The target is UPF0235 protein GX630_07605, from Actinomycetota.

Target sequence: MASRKTRRATLSGDDQSPGQAEIGPAIRVGTDALLVGVRVSPSARRTVLRGLYGDRLKVAVSAPPEDNRANQALTEVLAGWLGLRREDVRIEAGHASRDKVVAFAGISEAQLRSKLARLLEADRR

Starting nanobody, numbered sequentially rather than by an antibody scheme: QVQLQESGGGLVQPGGSLRLSCAASGDISGVVNMGWYRQSPGKQRELVATIFDDDSTNHVYSVKGRFTISRENAKNAWYLQMNSLKPEDTGVYYCHANHLRYGISWGQGTQVTVSS

Modelled complex:
Amino acid sequence: MASRKTRRATLSGDDQSPGQAEIGPAIRVGTDALLVGVRVSPSARRTVLRGLYGDRLKVAVSAPPEDNRANQALTEVLAGWLGLRREDVRIEAGHASRDKVVAFAGISEAQLRSKLARLLEADRR
Amino acid sequence: QVQLQESGGGLVQPGGSLRLSCAASGDISGVVNMGWYRQSPGKQRELVATIFDDDSTNHVYSVKGRFTISRENAKNAWYLQMNSLKPEDTGVYYCHANHLRYGISWGQGTQVTVSS
């Protein structure tokens, strides 16, 4: 039996229910932080939120693809958009990959989920 | 494309209060949060408090319970009420606006000095 628990680790198509439906990436609760998958496009003309890539947040950064610079740009822009301190946002995994796991401290899961949903809505306007 | 003007800084004794104000003009429709940073002598600019377009707020731990950020949407203005001030709160306070497209805009800064 293949466990298809993916319906609970990611948002599904039936999450369009009125009222409480939240558009956003999957958020995992870690020991001291919340973990979000992020797909990064380095060397973009402009740093922007690009929406979702599967259950991951999609972000373009203007920094070059060198891992350290793109990673620093990513954490800085996420901290700014979410109103967190720079040290509250760090790369947890995927330092040399476009598919990263970003850790968020100093914010509750409900707050992070709500703020990411609002950013995604603002981007569409 | 967003212009910010602060006011309200000054000299105050420990335990005193100040209220900082920031007024925004220009293309503000894409602003997703606004707030305050501060810079102490010889240190990097650090976040103090943020207010979002849904009026939720976030304060860094060192000021929680003493500072309160608020805003007036009709005036495109936000405020930092600073109570129980300590000498370590001394620095230049910058209001900021985080625009989804233009990035961060800064005010010119206002000096807050808490003297022992």

Every structure here is predicted, and every verdict on binding is computed from those structures rather than measured.

The p.Phe52Met mutant is set against the starting design, the first incumbent, and its predicted binding is far inferior. Phe52, in the binder's CDR2, rests against target Leu82, Gly83 and Lys115; with methionine, the nanobody has no reliable placement. Methionine is hydrophobic but flexible, which suggests that this patch needs the broad, rigid face of a ring. Phe52 stays.

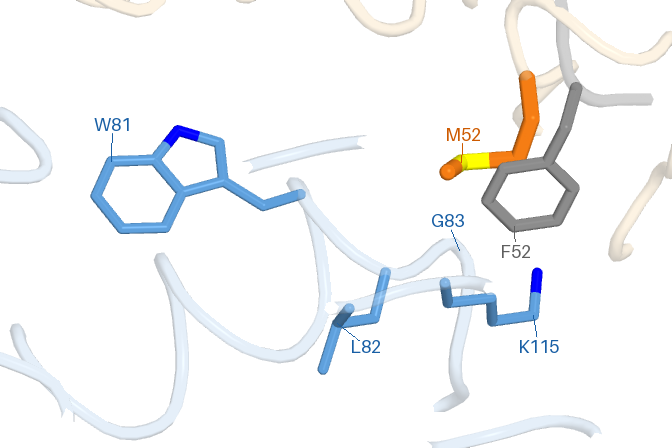
The p.Phe52Met edit, with the old side chain in gray, the new one in orange, and target Trp81, Leu82, Gly83 and Lys115 in blue. Here and below, any dashes link polar atoms that lie close in one sampled model; some don't hold up in repeat predictions, and the text doesn't count them.

Under p.Phe52Gly, p.Asn58Trp and p.Asn98Arg together, the interface is expected to become much weaker. In the incumbent, Asn58 in CDR2 and Asn98 in CDR3 hydrogen-bond to the target backbone at Gly83 and Gly80, respectively. The mutant replaces both with bulky residues, removes the Phe52 ring and yields no trustworthy complex. Crowding and lost packing are both plausible causes, and all three edits are dropped.

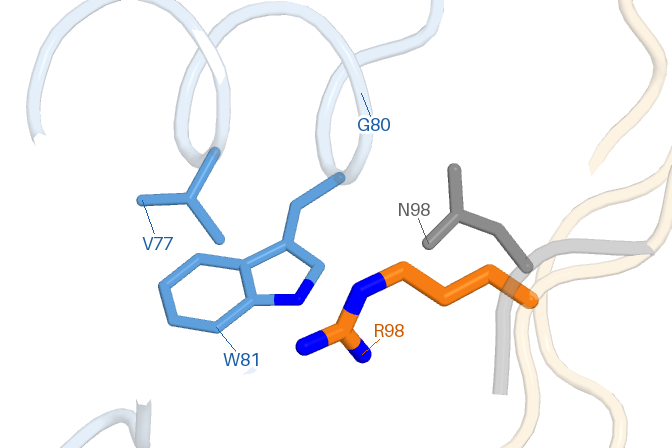
The p.Asn98Arg edit, overlaid on the earlier design's pose, near target Val77, Gly80 and Trp81.

Binding for p.Asp53Glu is likely worse than that of the incumbent. Asp53 in CDR2 forms a salt bridge with target Arg118, on a helix. Glutamate keeps the charge but adds a methylene, and the docking becomes uncertain. The reach of the carboxylate seems to matter, and Asp53 is retained.

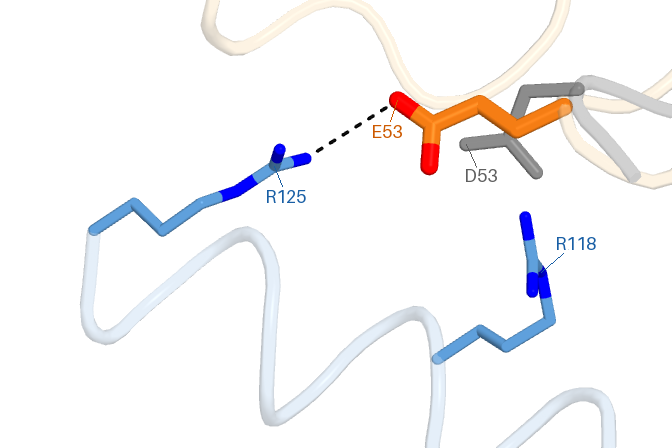
The p.Asp53Glu edit with target Arg118 and Arg125.

The p.Tyr102Pro edit is likely a large improvement. Tyr102 in CDR3 has no lasting contact with the target, whereas proline settles against target Thr47, Val77 and Trp81. Binder His99 and Leu100 also gain backbone hydrogen bonds to Trp81. Proline's compact ring suits an aromatic neighbour, and its restricted backbone may hold the loop where those bonds can form. This mutant becomes the incumbent.

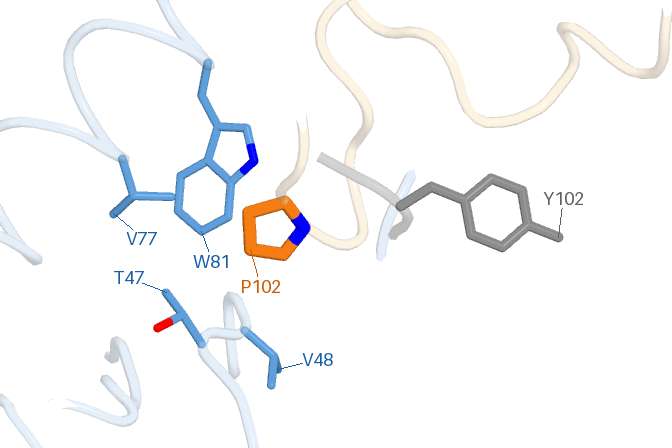
The p.Tyr102Pro edit, with the old binder overlaid on the new pose, beside target Thr47, Val48, Val77 and Trp81.

The modelled complex suggests that p.Ile104Pro tightens binding relative to the incumbent. Neither residue at this CDR3 position steadily touches the target, so the effect is presumably indirect, through loop shape. Binder Arg45 gains a backbone hydrogen bond to target Arg86, binder Asn58 recovers its bond to target Gly83, and binder Arg101 forms a salt bridge with target Asp123. In exchange, target Trp81 loses its packing with binder Val32 and its bond with His99, and target Gly80 loses its packing with binder Asn98. The edit is carried forward.

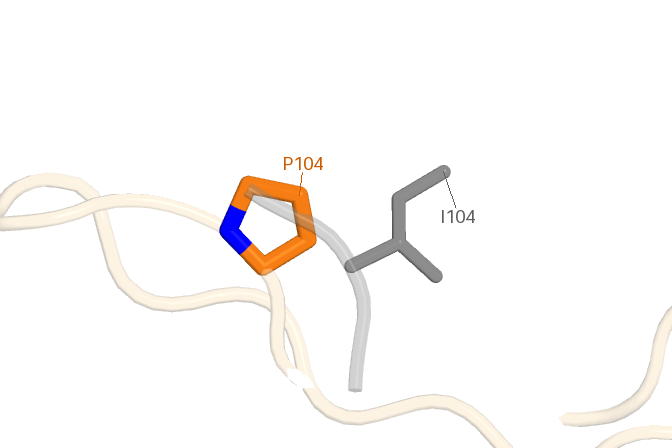
The p.Ile104Pro edit, with no target residue near enough to draw.

For the mutant combining p.Val31Ile, p.Asn98His and p.Gly103Ala, predicted affinity is flagged as up. Binder positions 31 in CDR1 and 103 in CDR3 make no stable contact before or after. His98 lies against target Gly80, where asparagine made a hydrogen bond. Binder His99 regains its backbone bond to target Trp81, and Pro102 picks up packing against target Thr47 and Trp81. Meanwhile, binder Asn58 loses its bond, and Leu100 leaves target Trp81 and Asp123. This mutant alone cannot divide the credit, and all three edits enter the incumbent.

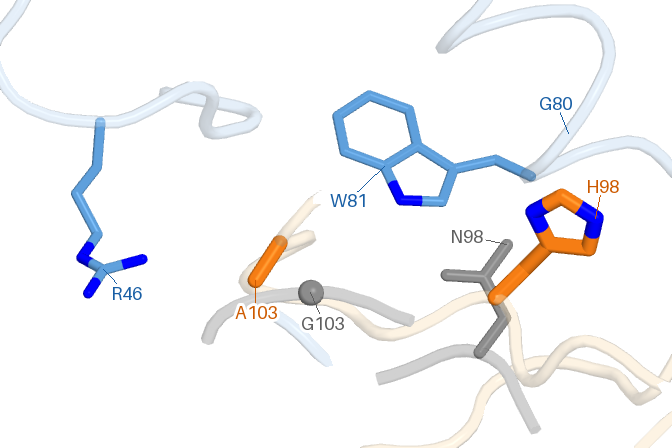
The p.Asn98His and p.Gly103Ala edits with target Arg46, Gly80 and Trp81.

The p.Pro102Tyr mutant is compared with the incumbent, and its computed binding is far inferior. Proline's packing against target Thr47 and Trp81 gives way to a tyrosine that only grazes target Arg46. Binder Asn58 recovers its bond and Leu100 reaches target Leu49 and Asp123, but these gains evidently do not compensate. The reversion supports a specific fit for Pro102, which stays.

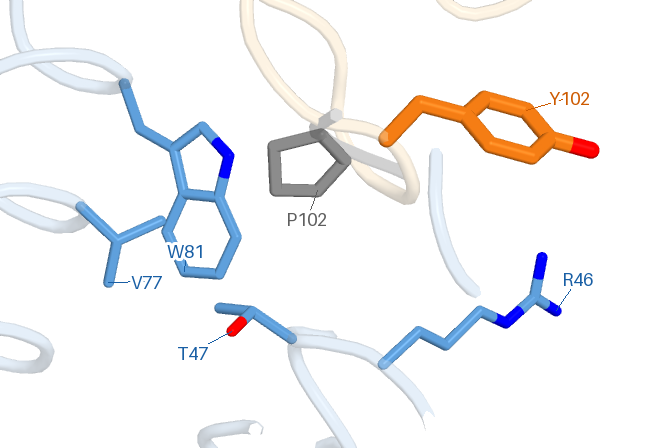
The p.Pro102Tyr edit with target Arg46, Thr47, Val77 and Trp81.

Under p.Thr50Ile, the interface is predicted to become much weaker. Thr50 in CDR2 sits against Gly83 in a target loop, and the isoleucine mutant cannot be placed with confidence. Glycine lets a partner come close to the backbone, so exchanging a hydroxyl for a larger, nonpolar ethyl group may overfill the space. The edit is dropped.

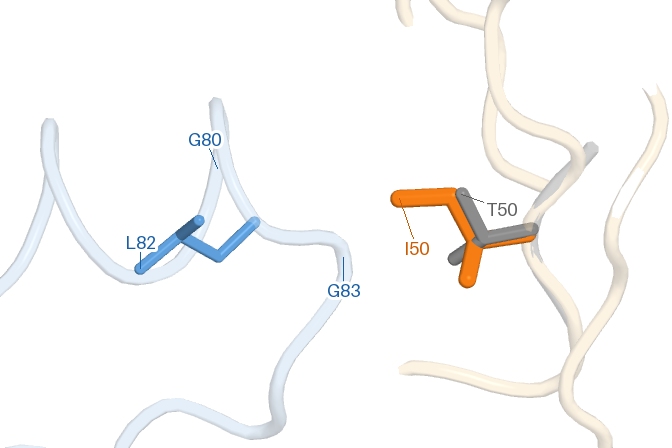
The p.Thr50Ile edit, overlaid on the earlier design's pose, near target Gly80, Leu82 and Gly83.

Binding for p.Val32Ile, p.Asn33Ser and p.Asp54Glu combined is likely far worse than the incumbent's. In CDR1, Val32 contacts target Leu119, and Asn33 hydrogen-bonds to the backbone of target Gly80 and Trp81. In CDR2, Asp54 lies against target Arg118 and forms a salt bridge with it. Each edit is chemically mild but changes side-chain length, and no dependable complex emerges. The cause cannot be pinned on one edit, and none is kept.

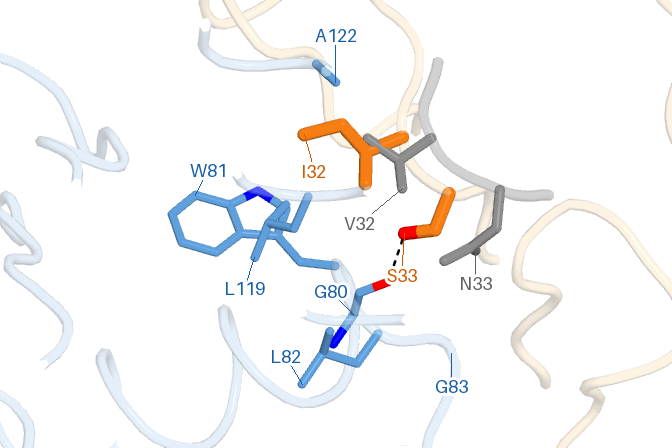
The p.Asn33Ser and p.Val32Ile edits with target Gly80, Trp81, Leu82, Gly83, Leu119 and Ala122.

The combination of p.Val32Ile, p.Asp54Glu and p.His98Phe is likely a large setback. The incumbent's residues meet target Leu119, Arg118 and Gly80, respectively, while the mutant's position on the target is unresolved. All three replacements are larger and could disturb a close fit. Binder Asn33 is intact here, so preserving it is not enough to accommodate this set. The incumbent stands.

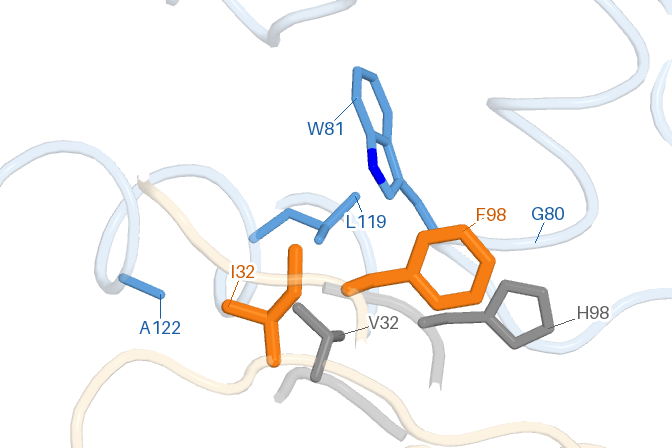
The p.Val32Ile and p.His98Phe edits with target Gly80, Trp81, Leu119 and Ala122.

Modelling suggests that p.Phe52Asn, p.Asp54Arg and p.Asn58Ser together greatly loosen binding. In the incumbent, Phe52 presses against target Leu82 and Lys115, Asp54 pairs with target Arg118, and Asn58 only brushes target Gly83. The mutant finds no convincing placement. Losing the ring and setting a positive charge opposite Arg118 are both plausible liabilities, though their effects are not separated. The edits are discarded.

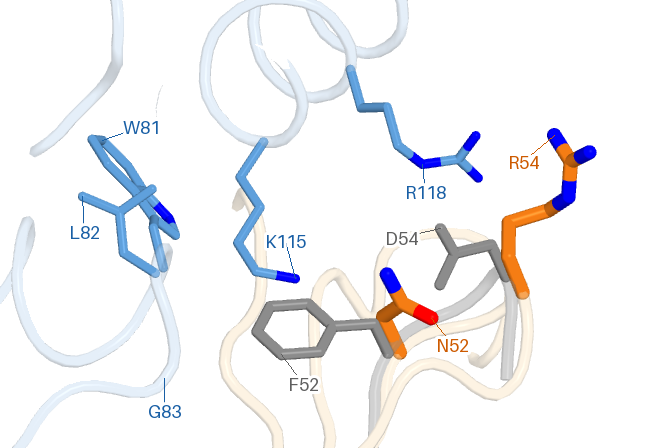
The p.Phe52Asn and p.Asp54Arg edits, overlaid on the earlier design's pose, near target Trp81, Leu82, Gly83, Lys115 and Arg118.

For p.Phe52Ile, predicted affinity is flagged as sharply down. The ring's packing against target Leu82 and Lys115 gives way to an uncertain docking. Isoleucine, like methionine, is nonpolar, so hydrophobicity alone appears insufficient. A flat ring may better cover the leucine and the aliphatic stem of the lysine. Phe52 is retained.

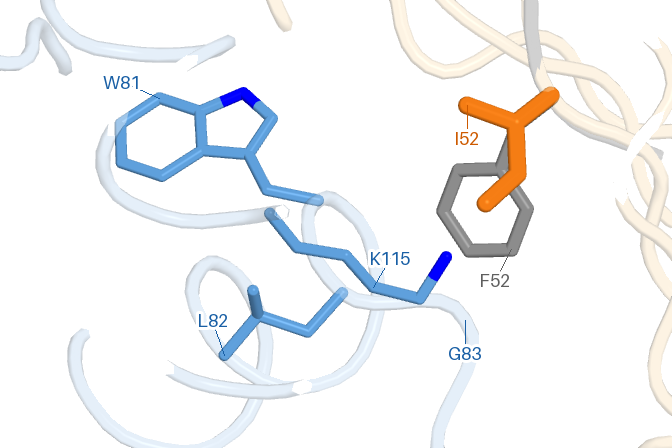
The p.Phe52Ile edit, overlaid on the earlier design's pose, near target Trp81, Leu82, Gly83 and Lys115.

Set against the incumbent, the p.Pro102Arg mutant has inferior predicted binding. Arginine gives up proline's contacts with target Thr47 and Trp81 and finds no steady partner. Binder Asn58 and Leu100 gain the same contacts as in the tyrosine reversion. Neither larger residue seems able to reproduce proline's fit, although the contacts do not explain why arginine costs less. Pro102 stays.

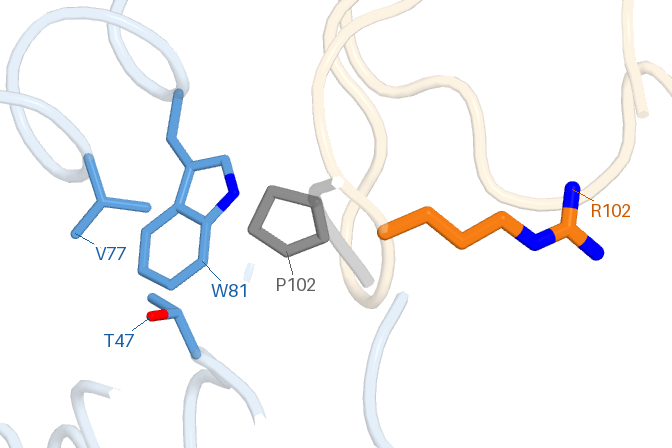
The p.Pro102Arg edit with target Thr47, Val77 and Trp81.

Under p.Ser56Leu, the interface is expected to become weaker. Both serine and leucine at this CDR2 position make only glancing contact with target Lys115, so the contacts leave the decline unexplained. The extra hydrophobic bulk brings no new packing, and Ser56 is kept.

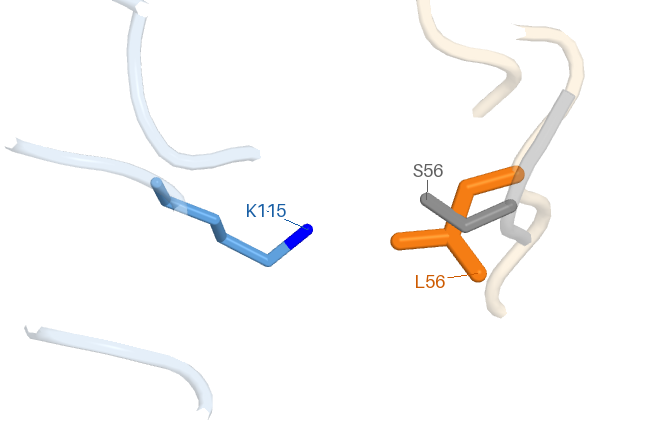
The p.Ser56Leu edit with target Lys115.

Binding for p.Leu100Lys is likely far worse than that of the incumbent. Leu100 in CDR3 leans on Ala122 in a target helix. Lysine holds no consistent contact, and the nanobody shifts on the target. A charged, flexible side chain is probably a poor match for the small nonpolar surface of an alanine. The edit is dropped.

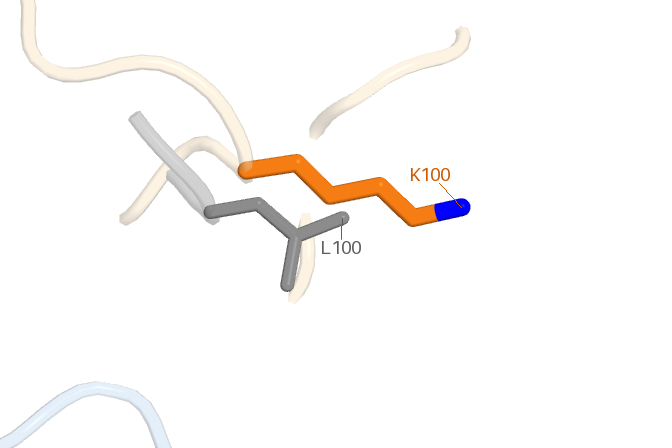
The p.Leu100Lys edit, with the old binder overlaid on the new pose and no target residue near enough to draw.

On its own, p.Asp54Glu is likely a large setback. Glutamate loses both the packing and the salt bridge that aspartate makes with target Arg118, and binder Arg45 loses its backbone bond to target Arg86. With charge unchanged, length is the probable cause. This edit could account for the two earlier triple mutants that contain it, though it does not clear their other edits. Asp54 stays.

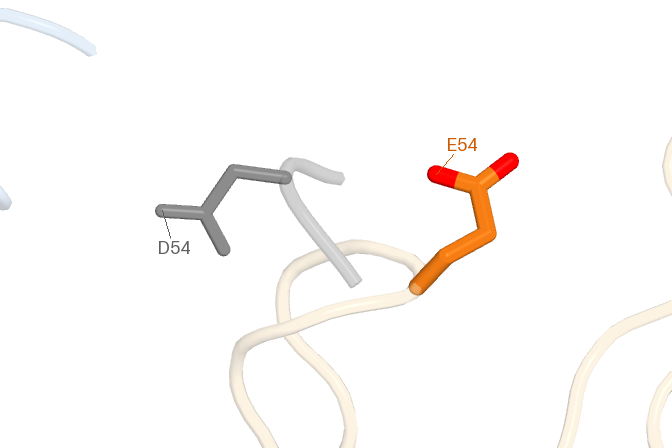
The p.Asp54Glu edit, with the old binder overlaid on the new pose and no target residue within drawing range.

The modelled complex suggests that p.His98Asn greatly loosens binding. Asparagine still lies against target Gly80 and adds a hydrogen bond to its backbone. Binder Asn58 also bonds to target Gly83 again, and Leu100 gains packing with target Trp81 and Asp123. However, binder Pro102 loses its hold on target Thr47 and Trp81. This reversion isolates His98 as important in the incumbent, perhaps because it helps seat Pro102, and shows that added hydrogen bonds need not improve a design. His98 is retained.

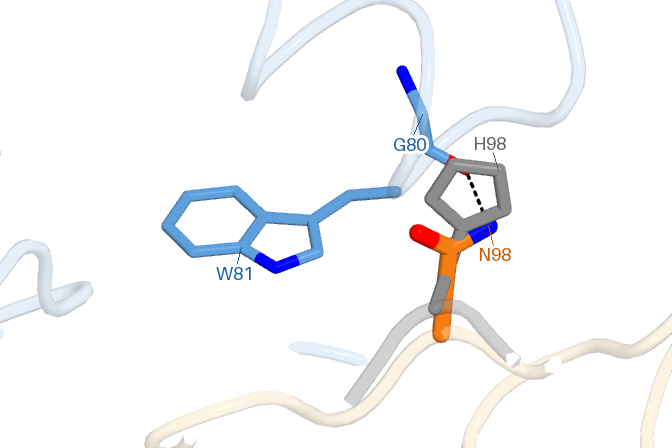
The p.His98Asn edit with target Gly80 and Trp81.

For p.Phe52Val, predicted affinity is flagged as steeply down. Valine is short and branched, probably unable to span target Leu82 and Lys115 as the ring does, and the mutant has no credible bound arrangement. The result agrees with methionine and isoleucine, and the edit is discarded.

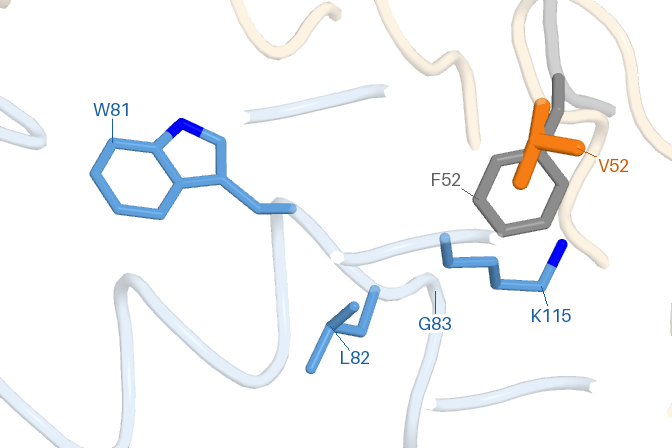
The p.Phe52Val edit, overlaid on the earlier design's pose, near target Trp81, Leu82, Gly83 and Lys115.

The best design overall carries p.Val31Ile, p.Asn98His, p.Tyr102Pro, p.Gly103Ala and p.Ile104Pro. Its interface is modelled with confidence, and its predicted binding is far better than that of the starting nanobody.

Final sequence: QVQLQESGGGLVQPGGSLRLSCAASGDISGIVNMGWYRQSPGKQRELVATIFDDDSTNHVYSVKGRFTISRENAKNAWYLQMNSLKPEDTGVYYCHAHHLRPAPSWGQGTQVTVSS

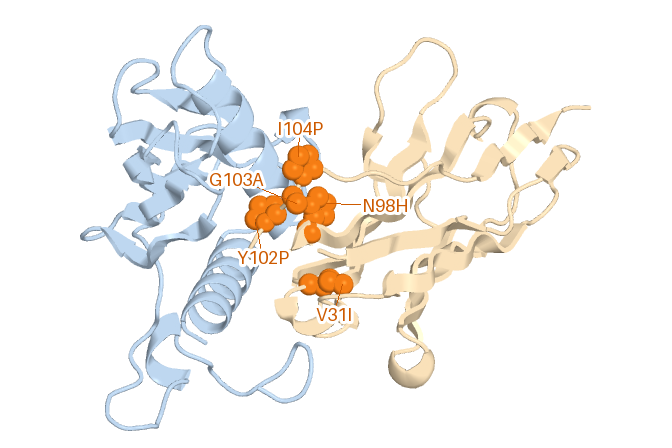
The whole final complex, with the target in pale blue, the binder in pale orange, and side chains that differ from the start as orange spheres.

The predictions favor a binder that closely fits two parts of this target: the stretch from Gly80 to Arg86 and the helical face from Lys115 to Ala122. In CDR2, they favor an aromatic phenylalanine at 52 against target Leu82 and Lys115, short aspartates at 53 and 54 for target Arg118, and a small threonine at 50 over target Gly83. In CDR3, they favor histidine at 98 on target Gly80, nonpolar leucine at 100 on target Ala122, and proline at 102 against target Thr47 and Trp81, with the backbone of His99 also bonding to Trp81. Proline at 104 helps without a steady contact, probably by shaping the loop.

Other contacts support the model but are not tested individually. In CDR1, Val32 meets target Leu119, and Asn33 bonds to the target backbone at Gly80 and Trp81. In the framework, Gln44 and Arg45 bond to target Arg86, Leu47 covers target Leu84 and Arg85, and Val60 also rests on Arg85.

The predictions disfavor aliphatic substitutes for the ring at binder position 52, longer acids at 53 or 54, added hydrophobic bulk at 50 or 56, lysine at 100, and large side chains at 102. They also weigh against edits that unseat Pro102, even when those edits bring extra hydrogen bonds elsewhere.